# Antibody Fv variants against a bacterial DUF5666 domain-containing protein

Target, a DUF5666 domain-containing protein: METTIIHIMESWPLQLVLQSDSVREDVVLDENVRIYRAGVLVDPGVLRPGQRVRVLRRAPDSDTTVTELEIIP

Starting Fv, numbered sequentially along each chain: VH: EVQLVESGGGLVQPGGSLRLSCAASGFTYSRLFIHWVRQAPGQGLEWVAYISTFFGRRSYADSVKGRFTISADTSKNTAYLQMNSLRAEDTAVYYCARLTVKQTRNSVGISFDYWGQGTLVTVSS VL: DIQMTQSPSSLSASVGDRVTITCRASQSIGNNLAWYQQKPGKAPKLLIYSASTLESGVPSRFSGSRSGTDFTLTISSLQPEDFATYYCQQLYYGPKWGTFGQGTKVEIK

Modelled complex:
């Protein structure tokens, strides 16, 4: 499911506010999160508000922890 | 364990300069978000500046913009606040603090969970 | 910019009293609010994050709640060590945009 990063809480670990339509979700990025852009692993430092993203994987014991994320051009 | 230690405070005349240091331990500086928060005598907390070595970003309160510069040296796990053109109203205890995500299994939030002890800056003629 | 309005600015209370402190955000911040305790000469200490979640090691007499943009810190039975100044902080818009309330000093009656 595609969402938009509407806010980044610049903390450690990183926290994102994601929005799809009118639904907002707060997630935290796992300390070892894998982030992909065009199939290439990229540094979490490239994340910016306004980017479209897809959550690829969440931690098995936490609905709010993202372990894999894809940036959609 | 994360620990933050400020240093470099002291007495300075108006128009003078000081550099504050915030040494971090128990964490790698490449992923550290450090804030400076100050408190004038008898007053509340005022956010001053932050640096994110992770995003390569810096930000300043309007009251200090153009006079203060925040920087970091990742090899020393230390953030710096260079304060120039100091004024009497800059007199305060300066704290460094880390903004982190707090998390339980079903709850997410952010907070300043680690603070240094503070260092006093007195700007007086 | 967002503004946090904290009340009261001070209050006097006795040991054992129920104490209530409020903060109002000028815009919606969801649950992105923290409460801090500060004693003279000391750095602030985190009490509550996400509006209502107690930080580890904080006594259960402290609690937080939210109704819309109104946030409340409650101390159910005030103890001698609770005489301090309390601050709320919004964390949704980041610290650049007016993060702290002005504080509430809780004093011995």
């Amino acid at each position: 499911m595609e969402t938009t990063i509407i806010h980044i809480m610049e903390s450690w670990p990183l926290q994102l506010v994601l929005q799809s339509d009118s639904v907002r979700e707060d997630v935290v990025l796992d300390e070892n999160v894998r982030i992909y852009r065009a199939g290439v692993l990229v540094d979490p430092g490239v994340l910016r508000p306004g980017q479209r993203v897809r959550v690829l994987r969440r931690a098995p014991d936490s609905d709010t922890t993202v372990t894999e994320l894809e940036i959609i051009p | 364990e994360v620990q933050l230690v400020e240093s470099g405070g002291g007495l300075v005349q108006p128009g003078g300069s000081l550099r504050l240091s915030c040494a971090a331990s128990g964490f790698t500086y490449s992923r550290l978000f450090i804030h400076w928060v100050r408190q004038a005598p008898g007053q509340g907390l005022e956010w001053v500046a932050y640096i994110s070595t992770f995003f390569g970003r810096r930000s300043y309160a309007d009251s200090v913009k153009g006079r203060f510069t925040i920087s970091a040296d990742t090899s020393k796990n230390t953030a710096y606040l260079q304060m120039n053109s100091l004024r009497a109203e800059d007199t305060a205890v300066y704290y460094c603090a880390r903004l982190t995500v707090k998390q339980t299994r079903n709850s997410v939030g952010i907070s300043f969970d680690y603070w240094g002890q503070g260092t006093l800056v007195t700007v007086s003629s | 910019d967002i503004q946090m309005t904290q009340s009261p600015s001070s209050l006097s209370a006795s040991v054992g009293d129920r104490v209530t402190i409020t903060c109002r955000a000028s815009q919606s911040i969801g649950n992105n609010l923290a409460w801090y305790q500060q004693k003279p000469g000391k750095a602030p200490k985190l009490l509550i994050y996400s509006a209502s979640t107690l930080e580890s090691g904080v006594p259960s007499r402290f609690s937080g709640s939210r109704s819309g943009t109104d946030f409340t810190l409650t101390i159910s039975s005030l103890q001698p060590e609770d005489f301090a100044t309390y601050y709320c902080q919004q964390l949704y818009y980041g610290p650049k945009w007016g993060t702290f309330g002005q504080g509430t000093k809780v004093e011995i009656k």

Nothing here is tested by assay; all structures and effects on binding are model predictions.

## VH Y50E, F55L and R105W

With VH Y50E, F55L and R105W in place, predicted binding is weaker than for the starting design, which remains the current lead. The variant has no reliable bound structure. In the lead, VH Y50 hydrogen-bonds to target E10, VH F55 lies against target I8, E10, L14 and G45, and VH R105 bonds to the backbone of target D61. A glutamate beside target E10 could repel it, but the substitutions are not separated.

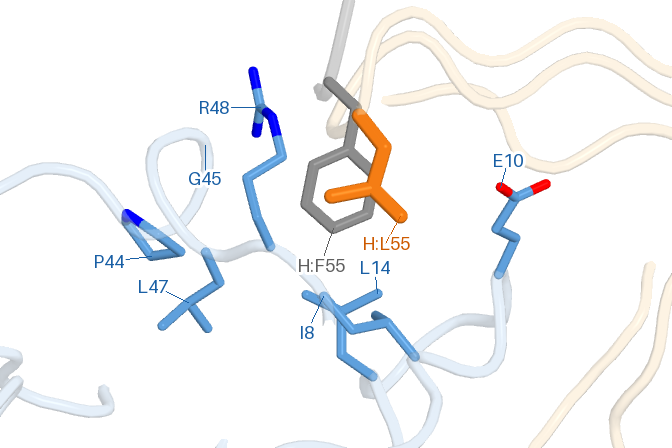
VH F55L near target I8, E10, L14 and G45, with the old side chain gray, the new one orange and target residues blue. Each close-up shows one of several predicted models, with close polar atoms joined by dashes; a bond that most other predictions lack is treated as absent in the text.

## VH F54W, VH V101A and VL G94Y

In this model, VH F54W, VH V101A and VL G94Y appear to improve binding, and all are carried forward. In CDR-H2, W54 keeps the phenylalanine's contacts with target W12, L14, P44 and G45, and its indole adds a hydrogen bond to target D43. In CDR-H3, the smaller A101 loses target V28 but retains its backbone bond to target W12. VL Y94 makes no lasting contact, while VH S52 gains a hydrogen bond to target E10. No single substitution can be credited.

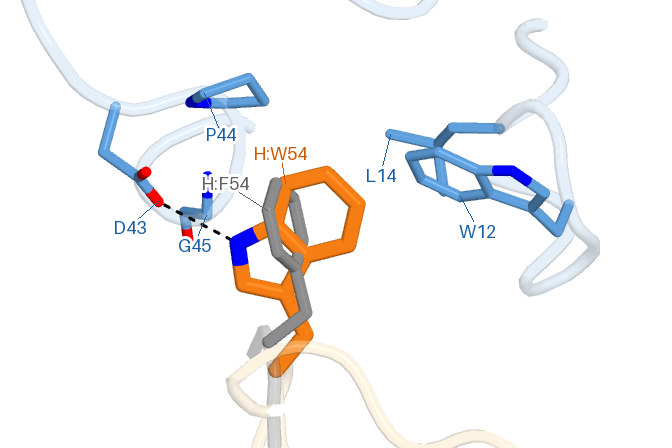
VH F54W beside target W12, L14, D43, P44 and G45.

## VH Y29S

The next variant carries VH Y29S. Predicted affinity is maintained, and the lead stands. Neither side chain at this CDR-H1 position steadily touches the target, so the ring seems dispensable.

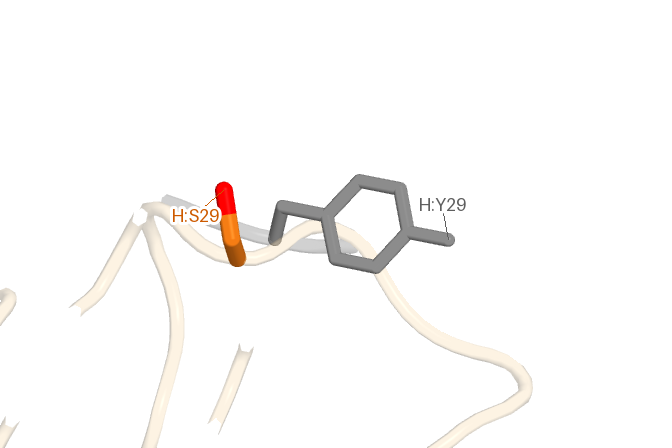
VH Y29S, with no target residue near enough to draw.

## VH R31N, VH Q103T and VL W97Y

With VH R31N, VH Q103T and VL W97Y, the binder is expected to bind about as well as the lead, which is retained. VH N31 still touches target W12 but lacks the arginine's salt bridge to target D43, and VL Y97 loses the contact with target M9. VH T103 keeps a hydrogen bond to target T65 and adds contact with V28, while nearby CDR-H3 backbone gains bonds to target S62 and T64. Gains and losses may cancel.

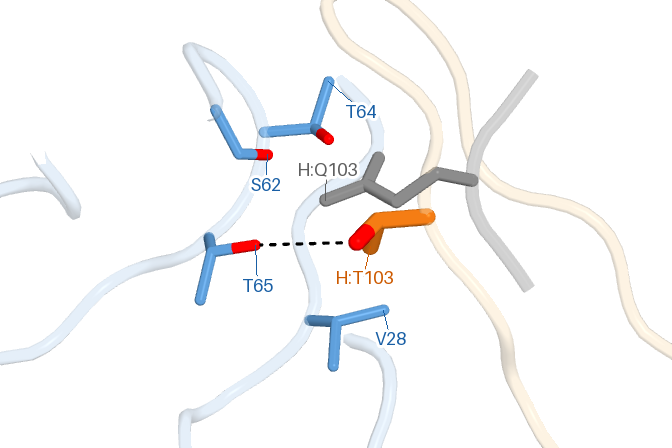
VH Q103T among target V28, S62, T64 and T65.

## VH R98G, VH I110Q, VL Y93W and VL Y94W

With VH R98G, VH I110Q, VL Y93W and VL Y94W in place, computed binding is about the same, and none is kept. VH G98 loses target W12, and the polar VH Q110 only grazes target M9 and Q15. VL W93 gives up target H7, M9 and V17, while VL W94 just brushes E10. New contacts from VH F27 and F33 to target W12 may compensate.

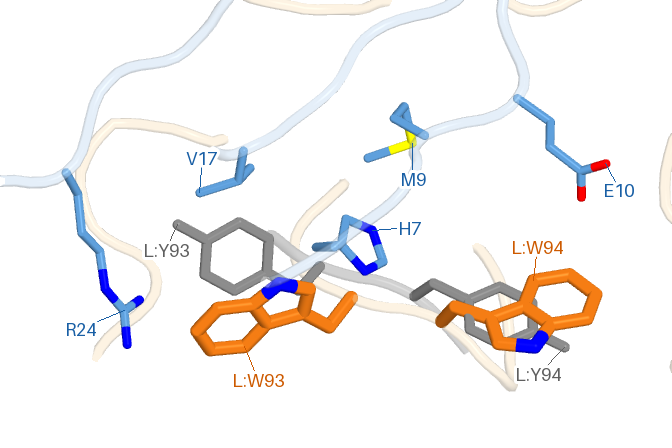
VL Y93W and Y94W near target H7, M9, E10 and V17.

## VH S52D

In this model, VH S52D appears to leave the binder far worse at binding, and it is dropped. The serine hydroxyl hydrogen-bonds to target E10, whereas aspartate would bring a negative charge up to that carboxylate. Repulsion is the likely cause, although no dependable pose is available to show it.

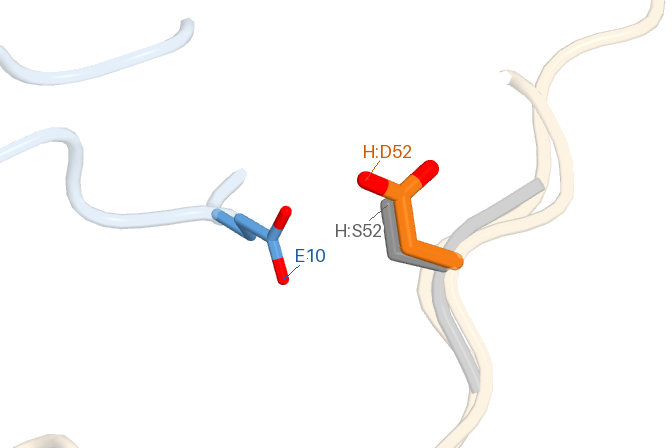
VH S52D beside target E10, overlaid on the earlier design's pose.

## VH S52Y, W54L and F55W

This variant combines VH S52Y, W54L and F55W. Predicted affinity falls sharply, and the lead is unchanged. Larger rings at VH 52 and 55 may crowd the surface around target E10, and leucine cannot hydrogen-bond to target D43. The binding mode is uncertain, so the cause remains open.

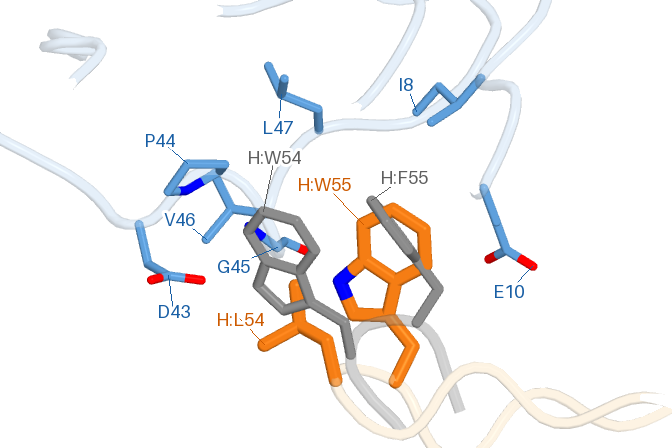
VH F55W and W54L near target I8, E10, P44 and G45, overlaid on the earlier design's pose.

## VH W54L

With VH W54L alone, modelled binding plausibly matches that of the lead, which stays. Leucine keeps target L14 and G45 but loses W12, P44 and the bond to D43, while VH F33 regains target W12. The indole therefore seems unnecessary, which points to VH S52Y or F55W in the preceding variant.

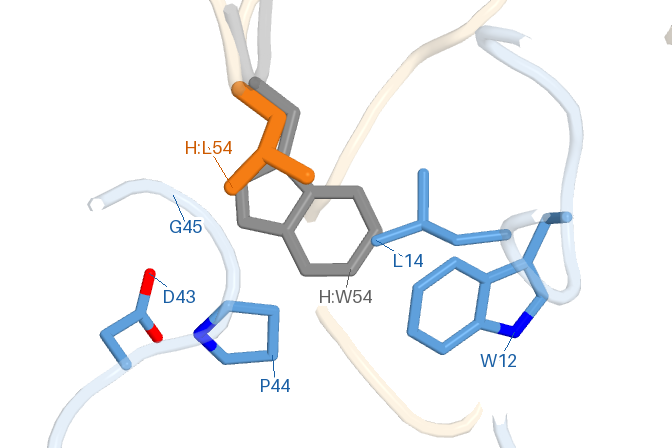
VH W54L beside target W12, L14, D43, P44 and G45.

## VH F55L, R57K and V108L

With VH F55L, R57K and V108L in place, predicted binding is weaker than for the lead, and the set is discarded. No pose is trustworthy. Leucine removes the flat ring over target I8 and L14, and lysine keeps the charge but not the geometry of the arginine paired with target E10. VH L108 adds bulk where valine fits against target Q15, D26, V27, V28 and T64. Any of these could contribute.

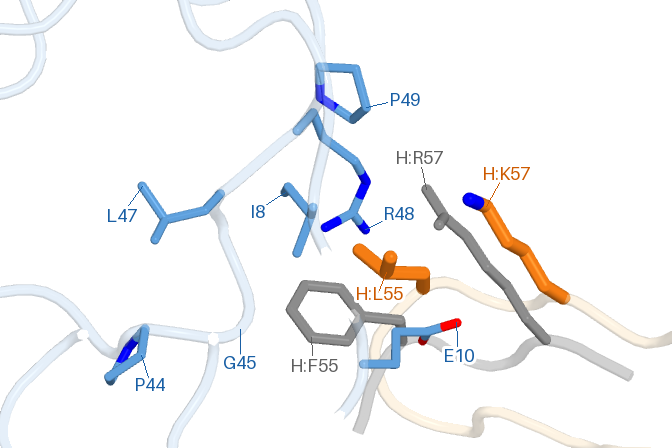
VH F55L and R57K near target I8, E10, G45 and R48.

## VH Y29S, VH R31H, VH W54L and VL K96P

In this model, VH Y29S, VH R31H, VH W54L and VL K96P appear to strengthen binding, and the variant becomes the current lead. VH S29 now touches and hydrogen-bonds to target W12. VH H31 stays on W12 without the salt bridge to target D43, and VH L54 covers target L14, P44 and G45. VL 96 makes no steady contact before or after.

Y29S and W54L each make little predicted difference alone, so the gain may come from the other substitutions or from the combination. It occurs despite the loss of hydrogen bonds from VH S52 to target E10 and from the VH A101 backbone to target W12.

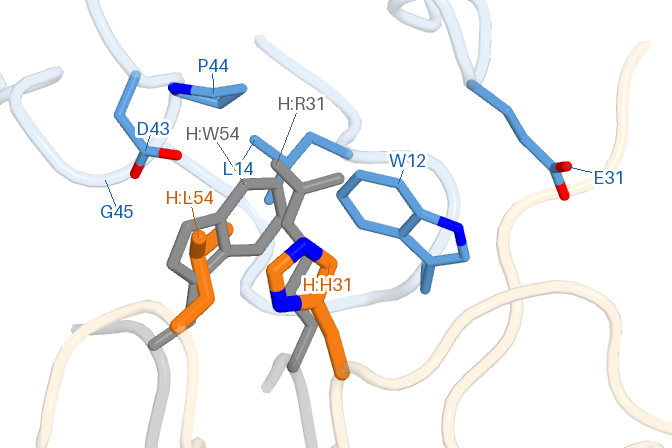
VH W54L and R31H around target W12, L14, D43 and P44.

## VH S29T, F55E, R98G and G109L

The next variant carries VH S29T, F55E, R98G and G109L. Predicted affinity drops steeply, no credible pose emerges, and the lead stands. VH E55 would put a charge against hydrophobic target I8 and L14 and next to acidic E10, making it a plausible cause. The added bulk at VH 29, on target W12, or at VH 109, near target Q15, could also matter. VH R98 only skims target W12, and its removal is tolerated in an earlier combination.

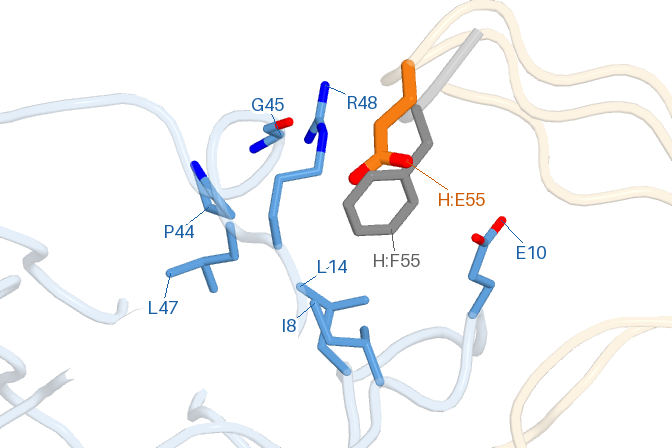
VH F55E near target I8, E10, L14 and G45, overlaid on the earlier design's pose.

## VH Q103S

With VH Q103S, the binder is expected to bind better, and the substitution joins the lead. Serine keeps the glutamine's contact with target V28 and hydrogen bond to T65, and adds bonds to S62 and T64. The VH T104 backbone also bonds to target S62. A short hydroxyl side chain probably lets CDR-H3 settle closer to this polar loop.

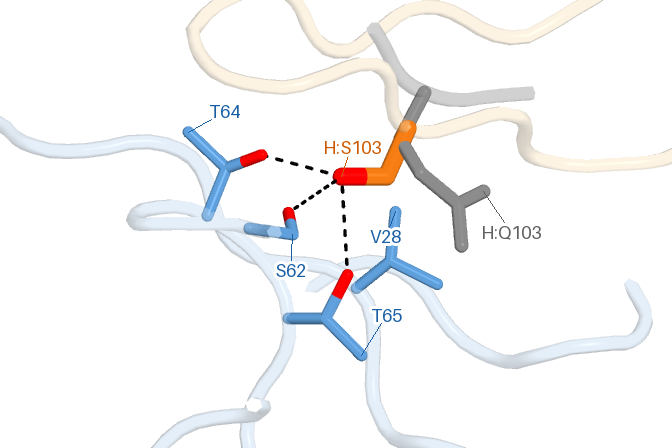
VH Q103S among target V28, S62, T64 and T65.

## VL E55Q

With VL E55Q in place, computed binding is about the same, so the lead is retained. This CDR-L2 position has no persistent target contact with or without its charge.

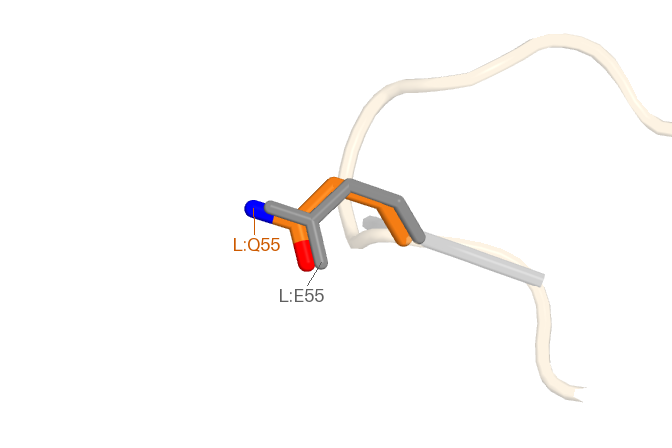
VL E55Q, with no target residue within drawing distance.

## VH L99G

In this model, VH L99G appears to leave binding no better or worse, and it is not adopted. Glycine loses the contact with target S11 but preserves the backbone hydrogen bond to target W12. The main chain seems to matter more here than the leucine side chain.

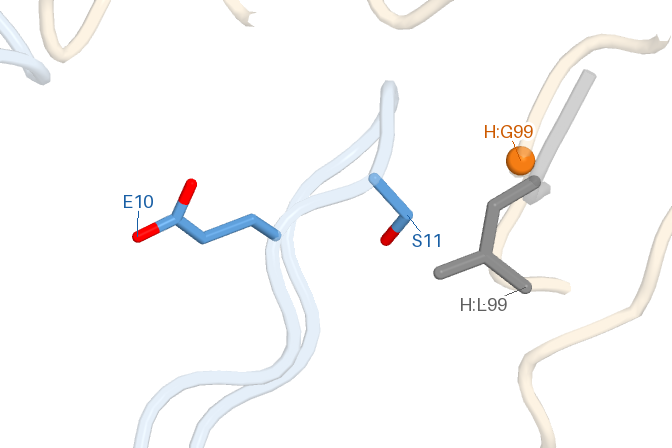
VH L99G near target E10 and S11.

## VH L99R, T100S and A101E

This variant combines VH L99R, T100S and A101E. Predicted affinity is much lower, and the lead stays. In the lead, this CDR-H3 stretch runs along target S11, W12 and P13, with VH A101 against target V28. Long, charged side chains may be hard to bury there, though the lack of a reliable structure leaves this unconfirmed.

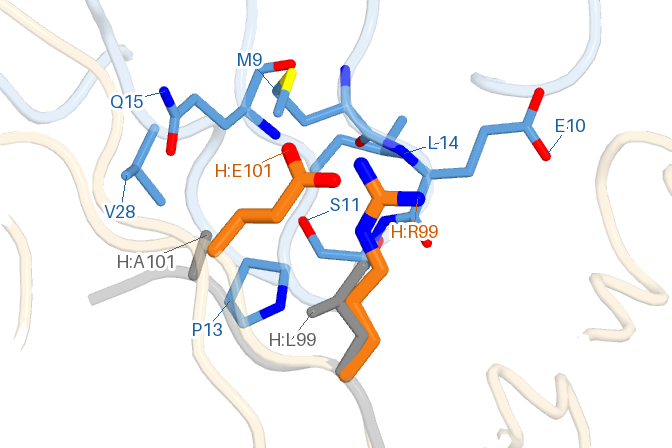
VH A101E and L99R near target S11, P13 and V28, overlaid on the earlier design's pose.

## VH S103P

With VH S103P, the binder is expected to bind far worse, and the serine is kept. The pose shifts, and position 103 loses target V28 and its bonds to S62, T64 and T65. VH A101 and T104 lose contacts too. Unlike glutamine, threonine or serine, proline cannot donate a hydrogen bond, and its ring may distort the loop.

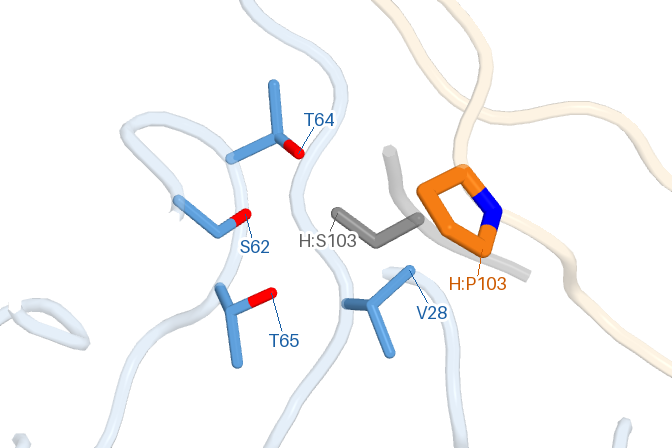
VH S103P near target V28, S62, T64 and T65.

## VH I110V, VL N32Y and VL Y93N

With VH I110V, VL N32Y and VL Y93N in place, predicted binding is stronger, and all enter the lead. VH V110 keeps target M9 and Q15. In CDR-L1, Y32 hydrogen-bonds to target D26, which the shorter asparagine does not reach, while VL N93 gives up target H7 and M9. The new bond may outweigh the losses, but it is not tested alone.

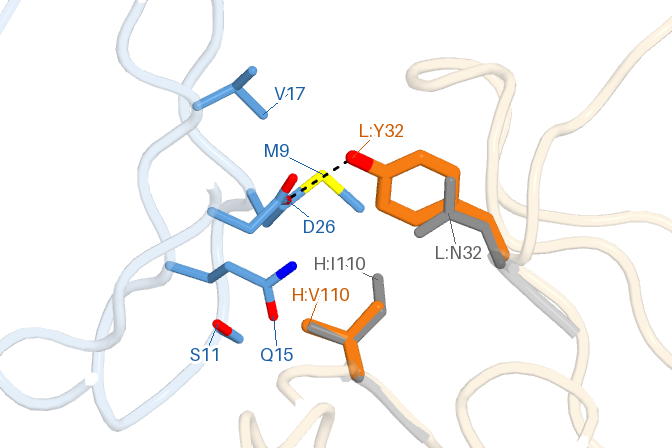
VH I110V and VL N32Y near target M9, Q15 and D26.

## VH G109L

In this model, VH G109L appears to weaken binding, and it is dropped. Glycine lightly touches target Q15, whereas leucine finds no stable contact. Despite some gains elsewhere, VH A101 loses target V28 and VH V110 loses target M9, suggesting that the glycine helps CDR-H3 take its shape.

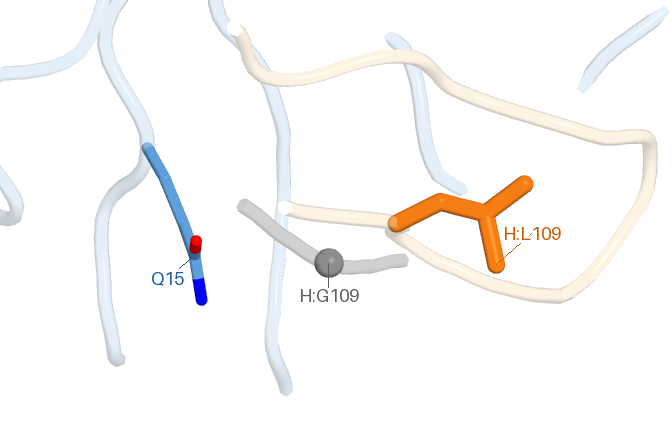
VH G109L beside target Q15.

## Overall best design

The best design carries VH Y29S, R31H, F54L, V101A, Q103S and I110V with VL N32Y, Y93N, G94Y and K96P. It is predicted to bind far better than the starting Fv, with a confidently modelled interface.

Final Fv: VH: EVQLVESGGGLVQPGGSLRLSCAASGFTSSHLFIHWVRQAPGQGLEWVAYISTLFGRRSYADSVKGRFTISADTSKNTAYLQMNSLRAEDTAVYYCARLTAKSTRNSVGVSFDYWGQGTLVTVSS VL: DIQMTQSPSSLSASVGDRVTITCRASQSIGNYLAWYQQKPGKAPKLLIYSASTLESGVPSRFSGSRSGTDFTLTISSLQPEDFATYYCQQLYNYPPWGTFGQGTKVEIK

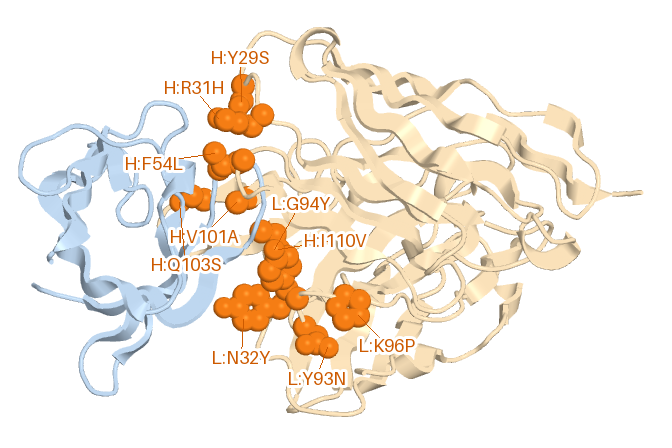
The final complex, with the target pale blue, the binder pale orange and side chains that differ from the start as orange spheres.

## What the predictions favor

Around target E10, the predictions favor a hydrogen-bonding tyrosine at VH 50, arginine at VH 57 and a small, neutral VH 52. The hydrophobic patch around target I8, L14 and P44 suits phenylalanine at VH 55, although that position is never varied alone, and leucine or an aromatic at VH 54. Target W12 is met by VH S29, F33 and the backbone of VH 99.

In CDR-H3, serine is favored at VH 103 for target S62, T64 and T65. Compact nonpolar residues at VH 101, 108 and 110 cover target V28, Q15 and M9, and VL Y32 supplies a hydroxyl for target D26.

The predictions argue against acidic residues near target E10, proline at VH 103 and leucine in place of VH G109. Less certainly, they disfavor larger rings at VH 52 and 55 and charges at VH 99 and 101.